# Side-chain swaps in a minibinder against a MarR family regulator

The target was a DNA-binding transcriptional regulator of the MarR family, from Alphaproteobacteria, and the binder was a 68-residue miniprotein.

Target sequence: MYRFSNSLPYLLARLGVRMGDLFVRVIRHEKLTLPMYRVLAALSEQGHPLRLGEIAELTSADVSTLSRIVAEMSRAGLLTRDRPENDQRSLQVALTPDGAELAARLMPIAQYYEEVATGAMSAKEAAELKRVLVELYKNLDRLEHEVEAGLIEVPAAKAPKAMREPEVDAKSDAKGSAGRRRKIPRK

Starting binder sequence: ESLAESYKESYLSQLKNQDKWVKEKLSSSSSSSSSESILEYYKKFRKVIKKSFKKYYKALKELDKRAQ

Folding the sequences together gives this model.
């Protein structure tokens, strides 16, 4: 039975917010926000310069927001930017030595947080959890396709039976042009 | 899973990603100045992550001992 408080979006969002809040308490001492940390982590993990669009994919962030964050981090001496054209998606971003050192200091703390969160899970169980999460994420490609194709619609609210004629007031007995909508496909 | 071993795996993965990137960039490079820039970034970044690994791996090994 589906319940909101046991749904995947609810459980995942609450976990992410809580772990993020706990991590912010550490990284704010380095004058970092959580989005800044994610940029550092992405660049550190890949080990080479990345285009802004590649960082956006790795961090699930929009490019305009990342452009602002990367500019701030560059002013702080954590990374460099190279823009071969006047296109934000072609912007190349690389860690400075200071940025790389900071990432190296923070990553073990992030690893520890994850170790605590997985608690009594075996290494095999923790790996399986991550594999399942990755699979769930990939399954959203089909859902995204259905949404983009207009296949998911909210059923229309039914107007009271006595209101069929032109709608002249939001609180009146009038009804605007009748719309017909498909039912939302369900499990 | 120990913290030190997880950190070591991350370190080795960084080295592998970097090696792959350098190989790809050098094989597609058409000029020696481009190759020099790639190698300079590679050398600088690798030096930083190796230094950090030596320092923090030792610290994590000590933490793992206390957890026993």
């Amino acid at each position: 039975m589906y319940r909101f408080s046991n749904s995947l979006p609810y459980l995942l969002a609450r976990l992410g917010v809580r772990m993020g809040d706990l991590f912010v308490r550490v990284i704010r001492h380095e004058k970092l926000t959580l989005p800044m940390y994610r940029v550092l982590a992405a660049l550190s993990e890949q080990g080479h310069p990345l285009r802004l669009g590649e960082i956006a994919e790795l961090t699930s962030a929009d490019v305009s927001t990342l452009s602002r964050i990367v500019a701030e981090m560059s002013r702080a001496g954590l990374l460099t930017r190279d823009r071969p054209e006047n296109d934000q998606r072609s912007l190349q971003v690389a860690l400075t030595p200071d940025g790389a050192e900071l990432a190296a200091r923070l990553m073990p703390i992030a690893q520890y947080y994850e170790e605590v969160a997985t608690g009594a899970m075996s290494a095999k169980e923790a790996a399986e959890l991550k594999r399942v999460l990755v699979e769930l994420y990939k399954n959203l490609d089909r859902l995204e396709h259905e949404v983009e194709a207009g296949l998911i619609e909210v059923p229309a609210a039914k107007a009271p039976k006595a209101m069929r004629e032109p709608e002249v007031d939001a609180k009146s007995d009038a009804k605007g042009s009748a719309g017909r909508r498909r039912k939302i496909p369900r499990k | 899973e120990s913290l030190a071993e997880s950190y070591k795996e991350s370190y080795l993965s960084q080295l592998k990603n970097q090696d792959k990137w350098v190989k790809e960039k050098l094989s597609s490079s058409s000029s020696s100045s481009s190759s020099e820039s790639i190698l300079e970034y590679y050398k600088k970044f690798r030096k930083v992550i190796k230094k950090s690994f030596k320092k923090y791996y030792k610290a994590l090994k000590e933490l793992d001992k206390r957890a026993q």

The site considered here had two neighboring parts. One comprised the end of a target helix (S44 to Q46), the loop after it (G47 to P49) and a short strand (A94 and L95). The other ran from T96 along the helical surface between P97 and E115. The binder consisted of two helices joined by a serine-rich linker.

All structures and binding outcomes described here came from a computer model, and none was measured. Each mutant was compared with the current lead, the best design up to that point. Initially this was the starting binder, which the model could not place on the target with confidence.

## W21Y

The swap W21Y, in the binder's first helix, was predicted to weaken binding. Tyrosine kept an aromatic ring but offered less surface than tryptophan and added a polar hydroxyl. Neither version had a reliable placement, so the decline could not be traced to a contact.

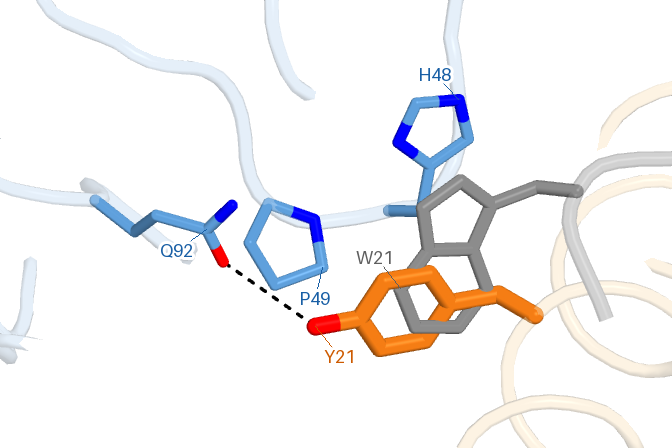
The binder swap W21Y is shown near target H48, P49 and Q92, with the old side chain in gray, the new one in orange and target residues in blue. Throughout, dashed lines are the polar contacts of just the one model drawn; the text counts only contacts that most of the models share.

## L3F + V48L

The mutant L3F + V48L was a poorer predicted binder than the current lead. Both swaps enlarged a hydrophobic side chain, one near the start of the first helix and one in the second. The binding orientation remained uncertain, and this comparison could not separate their effects.

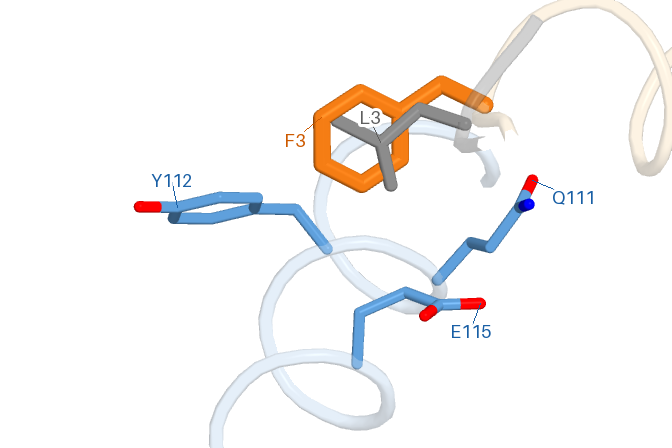
The binder swap L3F is shown with target Q111, Y112 and E115.

## K20E

With K20E, predicted binding was essentially unchanged. The swap reversed a charge on the first helix, which can matter greatly beside a charged partner. Here the model still found no convincing arrangement of the two proteins, and the starting binder remained the current lead.

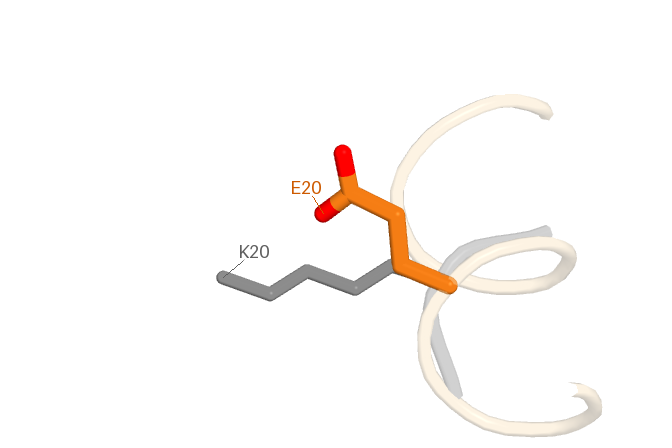
The binder swap K20E is shown, with no target residue near enough to be drawn.

## Q14S + K20E

Combining Q14S with K20E was predicted to impair binding. Since K20E alone had made little difference, Q14S was the likelier cause. Serine has a shorter reach than glutamine for hydrogen bonding and is less favorable in a helix, but without a dependable complex neither explanation could be checked.

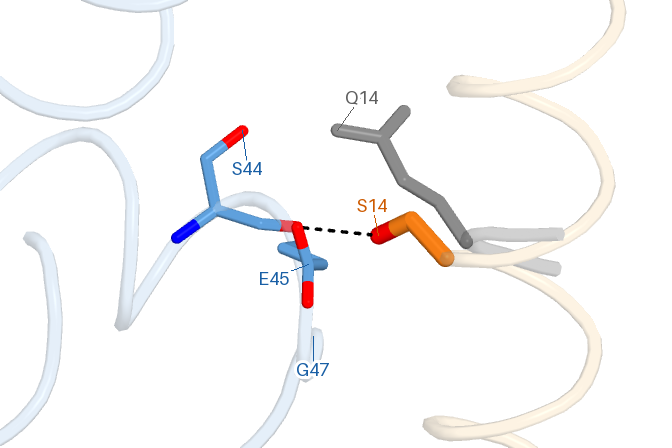
The binder swap Q14S is shown with target S44, E45 and G47.

## Q18V + F45W

By the model, Q18V + F45W was less likely to bind. The first helix exchanged a polar amide for a branched hydrocarbon, while the second received a larger aromatic ring. No trustworthy interface emerged to show which swap was responsible.

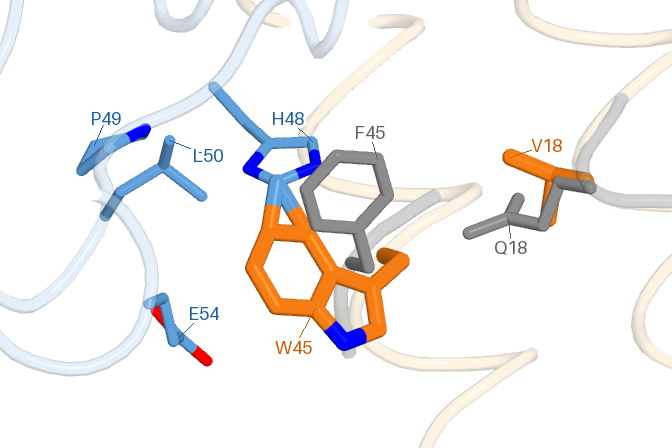
The binder swaps Q18V and F45W are shown near target H48, P49, L50 and E54, with the old binder laid onto the new pose.

## L3F

On its own, L3F gave a poorer predicted binder. Phenylalanine could therefore have accounted for the earlier decline of L3F + V48L, leaving the effect of V48L unknown. A bulky ring may have suited position 3 less well than an aliphatic chain, although the placement was too uncertain to reveal a clash.

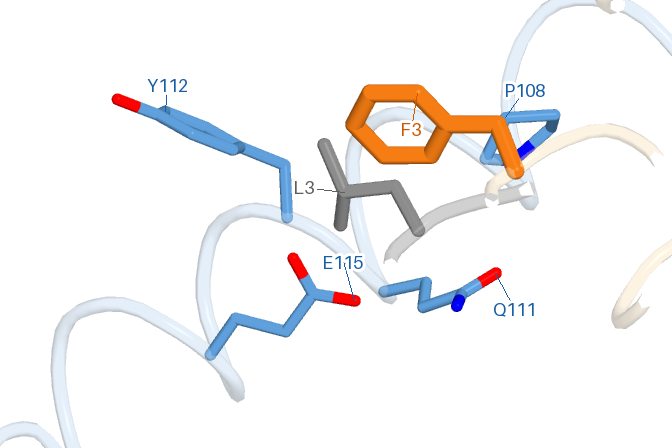
The binder swap L3F is shown with target P108, Q111, Y112 and E115.

## L3I

The swap L3I left the binding prediction about where it had been. Isoleucine matches leucine in size and hydrophobicity but branches closer to the backbone. This change of shape was tolerated, yet it did not settle the binder onto the target and was not kept.

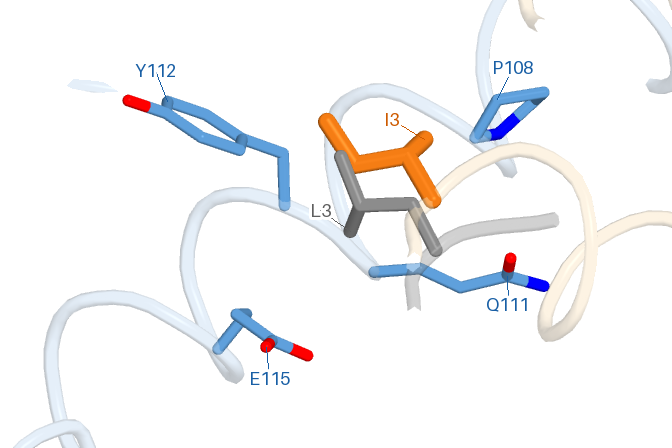
The binder swap L3I is shown with target P108, Q111, Y112 and E115.

## V48N

Introducing V48N into the second helix was predicted to weaken binding. Asparagine replaced a nonpolar surface with an amide that needs hydrogen-bond partners, and it is also a poor helix former. Either property might have mattered, but no firm contacts were available to judge by.

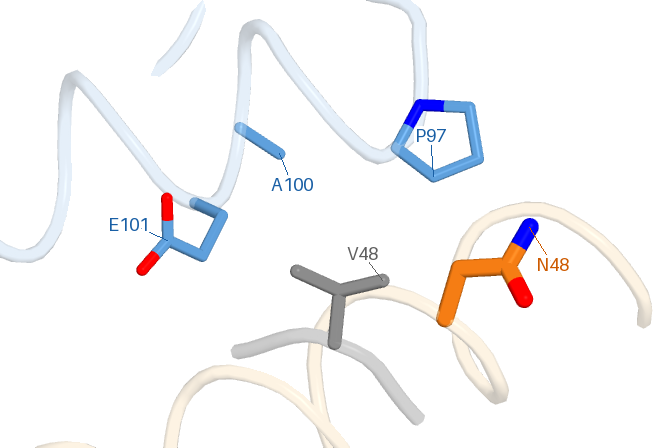
The binder swap V48N is shown with target P97, A100 and E101.

## L3I + L60A

The mutant L3I + L60A was a far better predicted binder, and it became the current lead. Where the starting binder had lacked a settled position, this one had a defined interface. Binder I3, on the first helix, nestled against target Q111, Y112 and E115. Binder A60, on the second, rested against target P108.

Because L3I alone had been neutral, the comparison showed that L60A made the difference when I3 was present. A plausible reading was that leucine had been too large to sit opposite the rigid ring of P108, whereas alanine's methyl group let the helices approach closely. L60A was never tested alone, so whether it needed I3 remained open. Both swaps were carried forward.

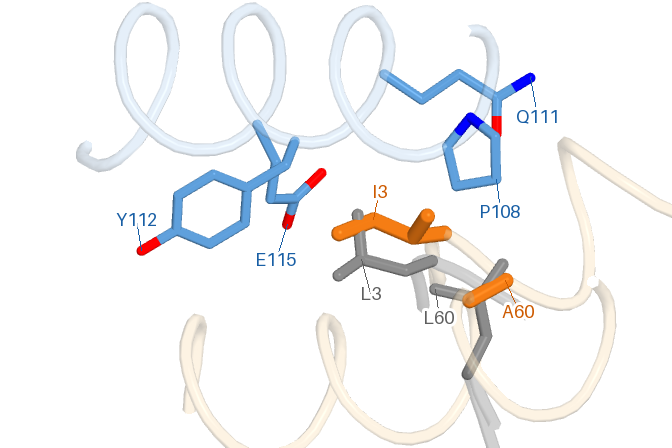
The binder swaps L3I and L60A are shown with target P108, Q111, Y112 and E115.

## N17M + Y56F

Predicted binding fell sharply with N17M + Y56F. In the current lead, binder N17 formed a hydrogen bond to the backbone of target E45. Binder Y56 formed one to target E101 and also lay against E101, A104 and R105. The mutant could no longer be placed reliably.

Methionine lacks asparagine's amide, and phenylalanine lacks tyrosine's hydroxyl, so the swaps removed polar groups facing both parts of the site. These may have helped hold the binder in register, but their separate importance was not established.

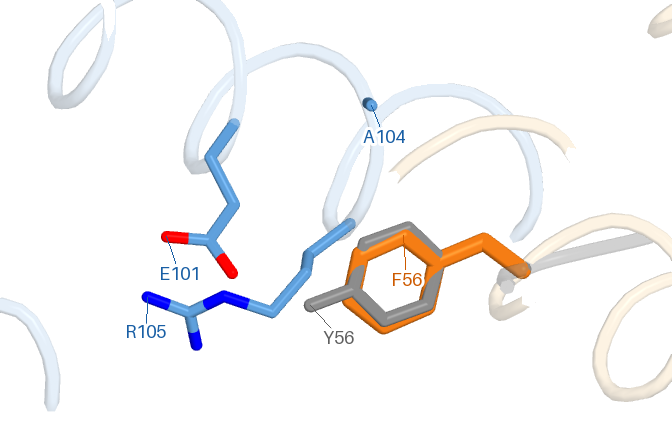
The binder swap Y56F is shown with target E101, A104 and R105.

## I3Y + F45D

The model rated I3Y + F45D much less likely to bind. Binder I3 had fitted against target Q111, Y112 and E115, and binder F45 had covered target L95 and A100. After the swaps, there was no well-defined complex.

Tyrosine may have been too bulky at position 3, in keeping with the earlier result for phenylalanine. Aspartate would have put a charge against a nonpolar patch, with little to compensate for the water it lost. Either swap, or both, could have caused the decline.

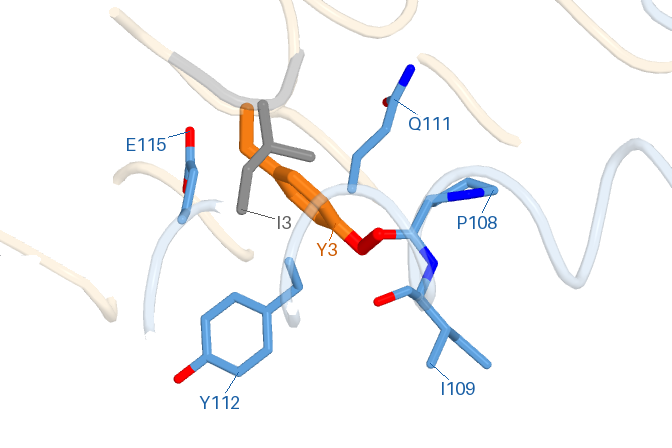
The binder swap I3Y is shown with target P108, I109, Q111, Y112 and E115.

## W21T

The single swap W21T was predicted to impair binding severely. The indole of binder W21 had lain against H48 and P49 in the target loop. Threonine instead touched target Q46 and formed a hydrogen bond to its backbone, and the binder shifted position. Farther along the interface, binder I3 lost touch with target Q111 and E115, and binder Y7 with target M107.

The new hydrogen bond evidently did not make up for these losses. A broad ring against the loop appeared to help position the whole first helix.

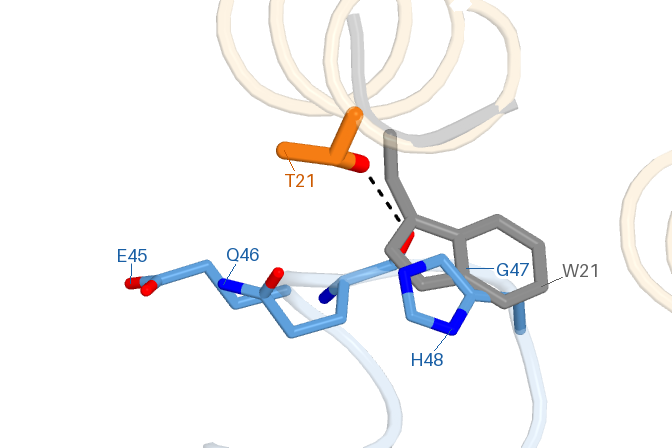
The binder swap W21T is shown near target E45, Q46, G47 and H48, with the old binder laid onto the new pose.

## S6R + A60E

The pair S6R + A60E produced a much poorer predicted binder. Binder S6 had only grazed target Q111, while A60 had sat against target P108. With long, charged side chains at both positions, the model lost its confidence in the complex.

A glutamate crowded against proline would fit the earlier inference that position 60 had little room. Arginine at position 6 could also have interfered, however, and neither swap was tested separately.

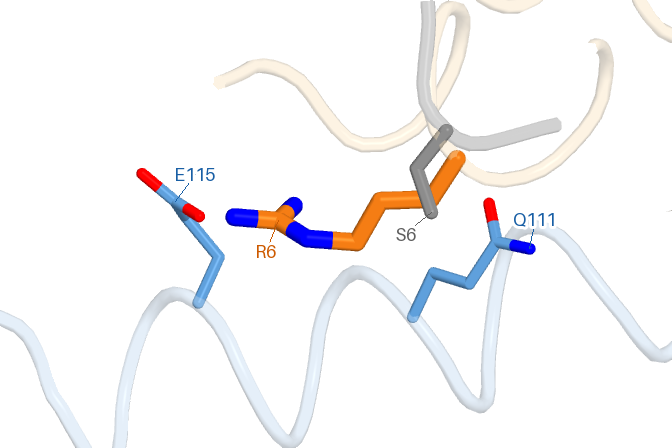
The binder swap S6R is shown near target Q111 and E115, with the mutant laid onto the earlier design's pose.

## W21Y + K23E

The mutant W21Y + K23E was less likely to bind, by the model, than the current lead. Tyrosine at binder position 21 still met target H48 and P49, but binder Y41 lost its contact with P49. Neither lysine nor glutamate at position 23 touched the target consistently.

W21Y was the more probable cause, since it had also been unfavorable alone in the starting binder, though an effect of K23E could not be excluded. The smaller ring may have supported the packing around P49 less fully than tryptophan did.

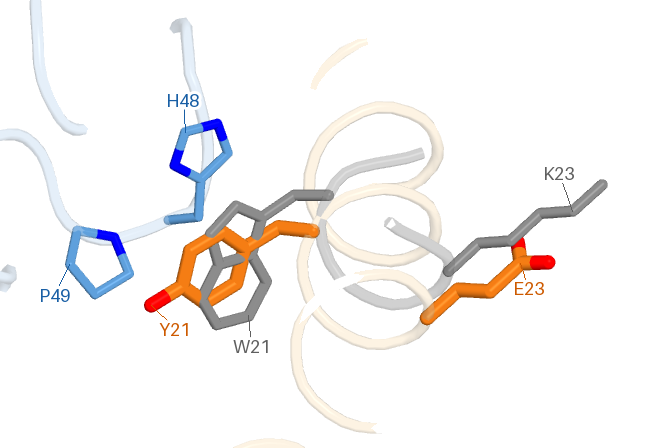
The binder swaps W21Y and K23E are shown with target H48 and P49.

## F45M

The swap F45M was predicted to strengthen binding, and this mutant became the current lead. Phenylalanine on the binder's second helix had contacted target L95 and A100, whereas methionine lay against T96 and P97. On the first helix, binder N17 gained a contact with target Q46.

Methionine is hydrophobic but unbranched and flexible. It may have followed the turn from target strand into helix more easily than a rigid ring could, allowing a small adjustment elsewhere in the interface.

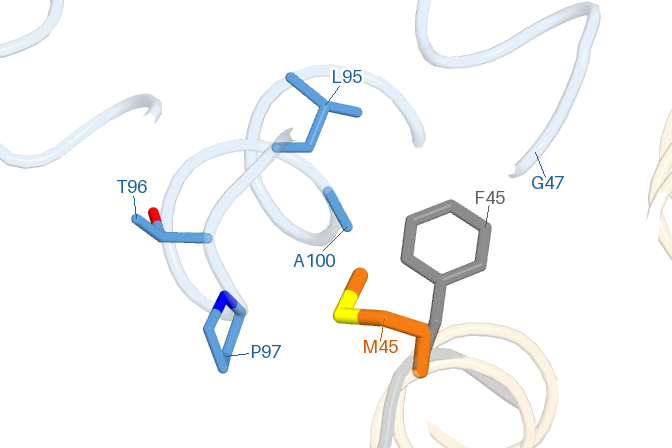
The binder swap F45M is shown with target G47, L95, T96, P97 and A100.

## The final design and the target's preferences

The best design overall was L3I + F45M + L60A. It was a far better predicted binder than the starting sequence, and its interface was modelled with confidence.

Final binder sequence: ESIAESYKESYLSQLKNQDKWVKEKLSSSSSSSSSESILEYYKKMRKVIKKSFKKYYKAAKELDKRAQ

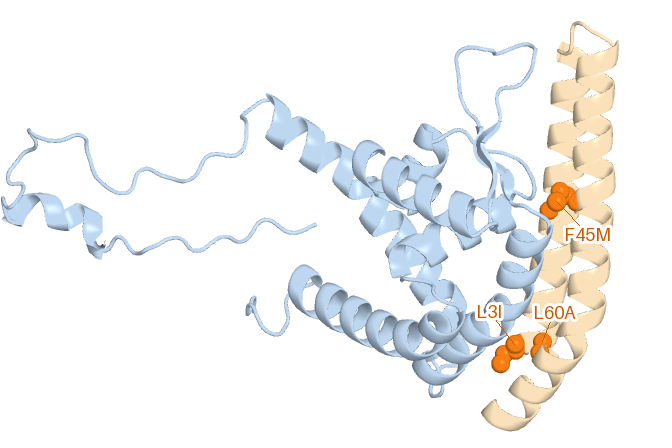
The whole final complex is shown with the target in pale blue, the binder in pale orange and the side chains that differ from the start as orange spheres.

Along the target's helical surface, the predictions favored a close fit: small A60 opposite P108 and aliphatic I3 against Q111, Y112 and E115. Binder L63, R66 and A67 also gathered around target Y112. Two binder tyrosines combined packing with hydrogen bonding, Y7 in the region from A104 to Q111 and Y56 at E101, although neither was tested alone.

At the target loop, the predictions favored the large ring of W21 against H48 and P49. Nearby, the polar binder residues Q14, N17 and Q18 formed hydrogen bonds to the backbone of target S44, E45 and G47, respectively. Binder Y41 linked the loop to the strand, touching P49 and A94 and bonding to the backbone of L95. Around target P97, flexible, nonpolar M45 was preferred to phenylalanine, with binder K44 and V48 completing the patch.

The predictions argued against smaller side chains at binder position 21, an aromatic ring at 3, asparagine at 48 and bulk at 60. With less certainty, because the swaps came in pairs, they also favored keeping the polar groups at 14, 17, 18 and 56 and avoiding charge at 45 and 60.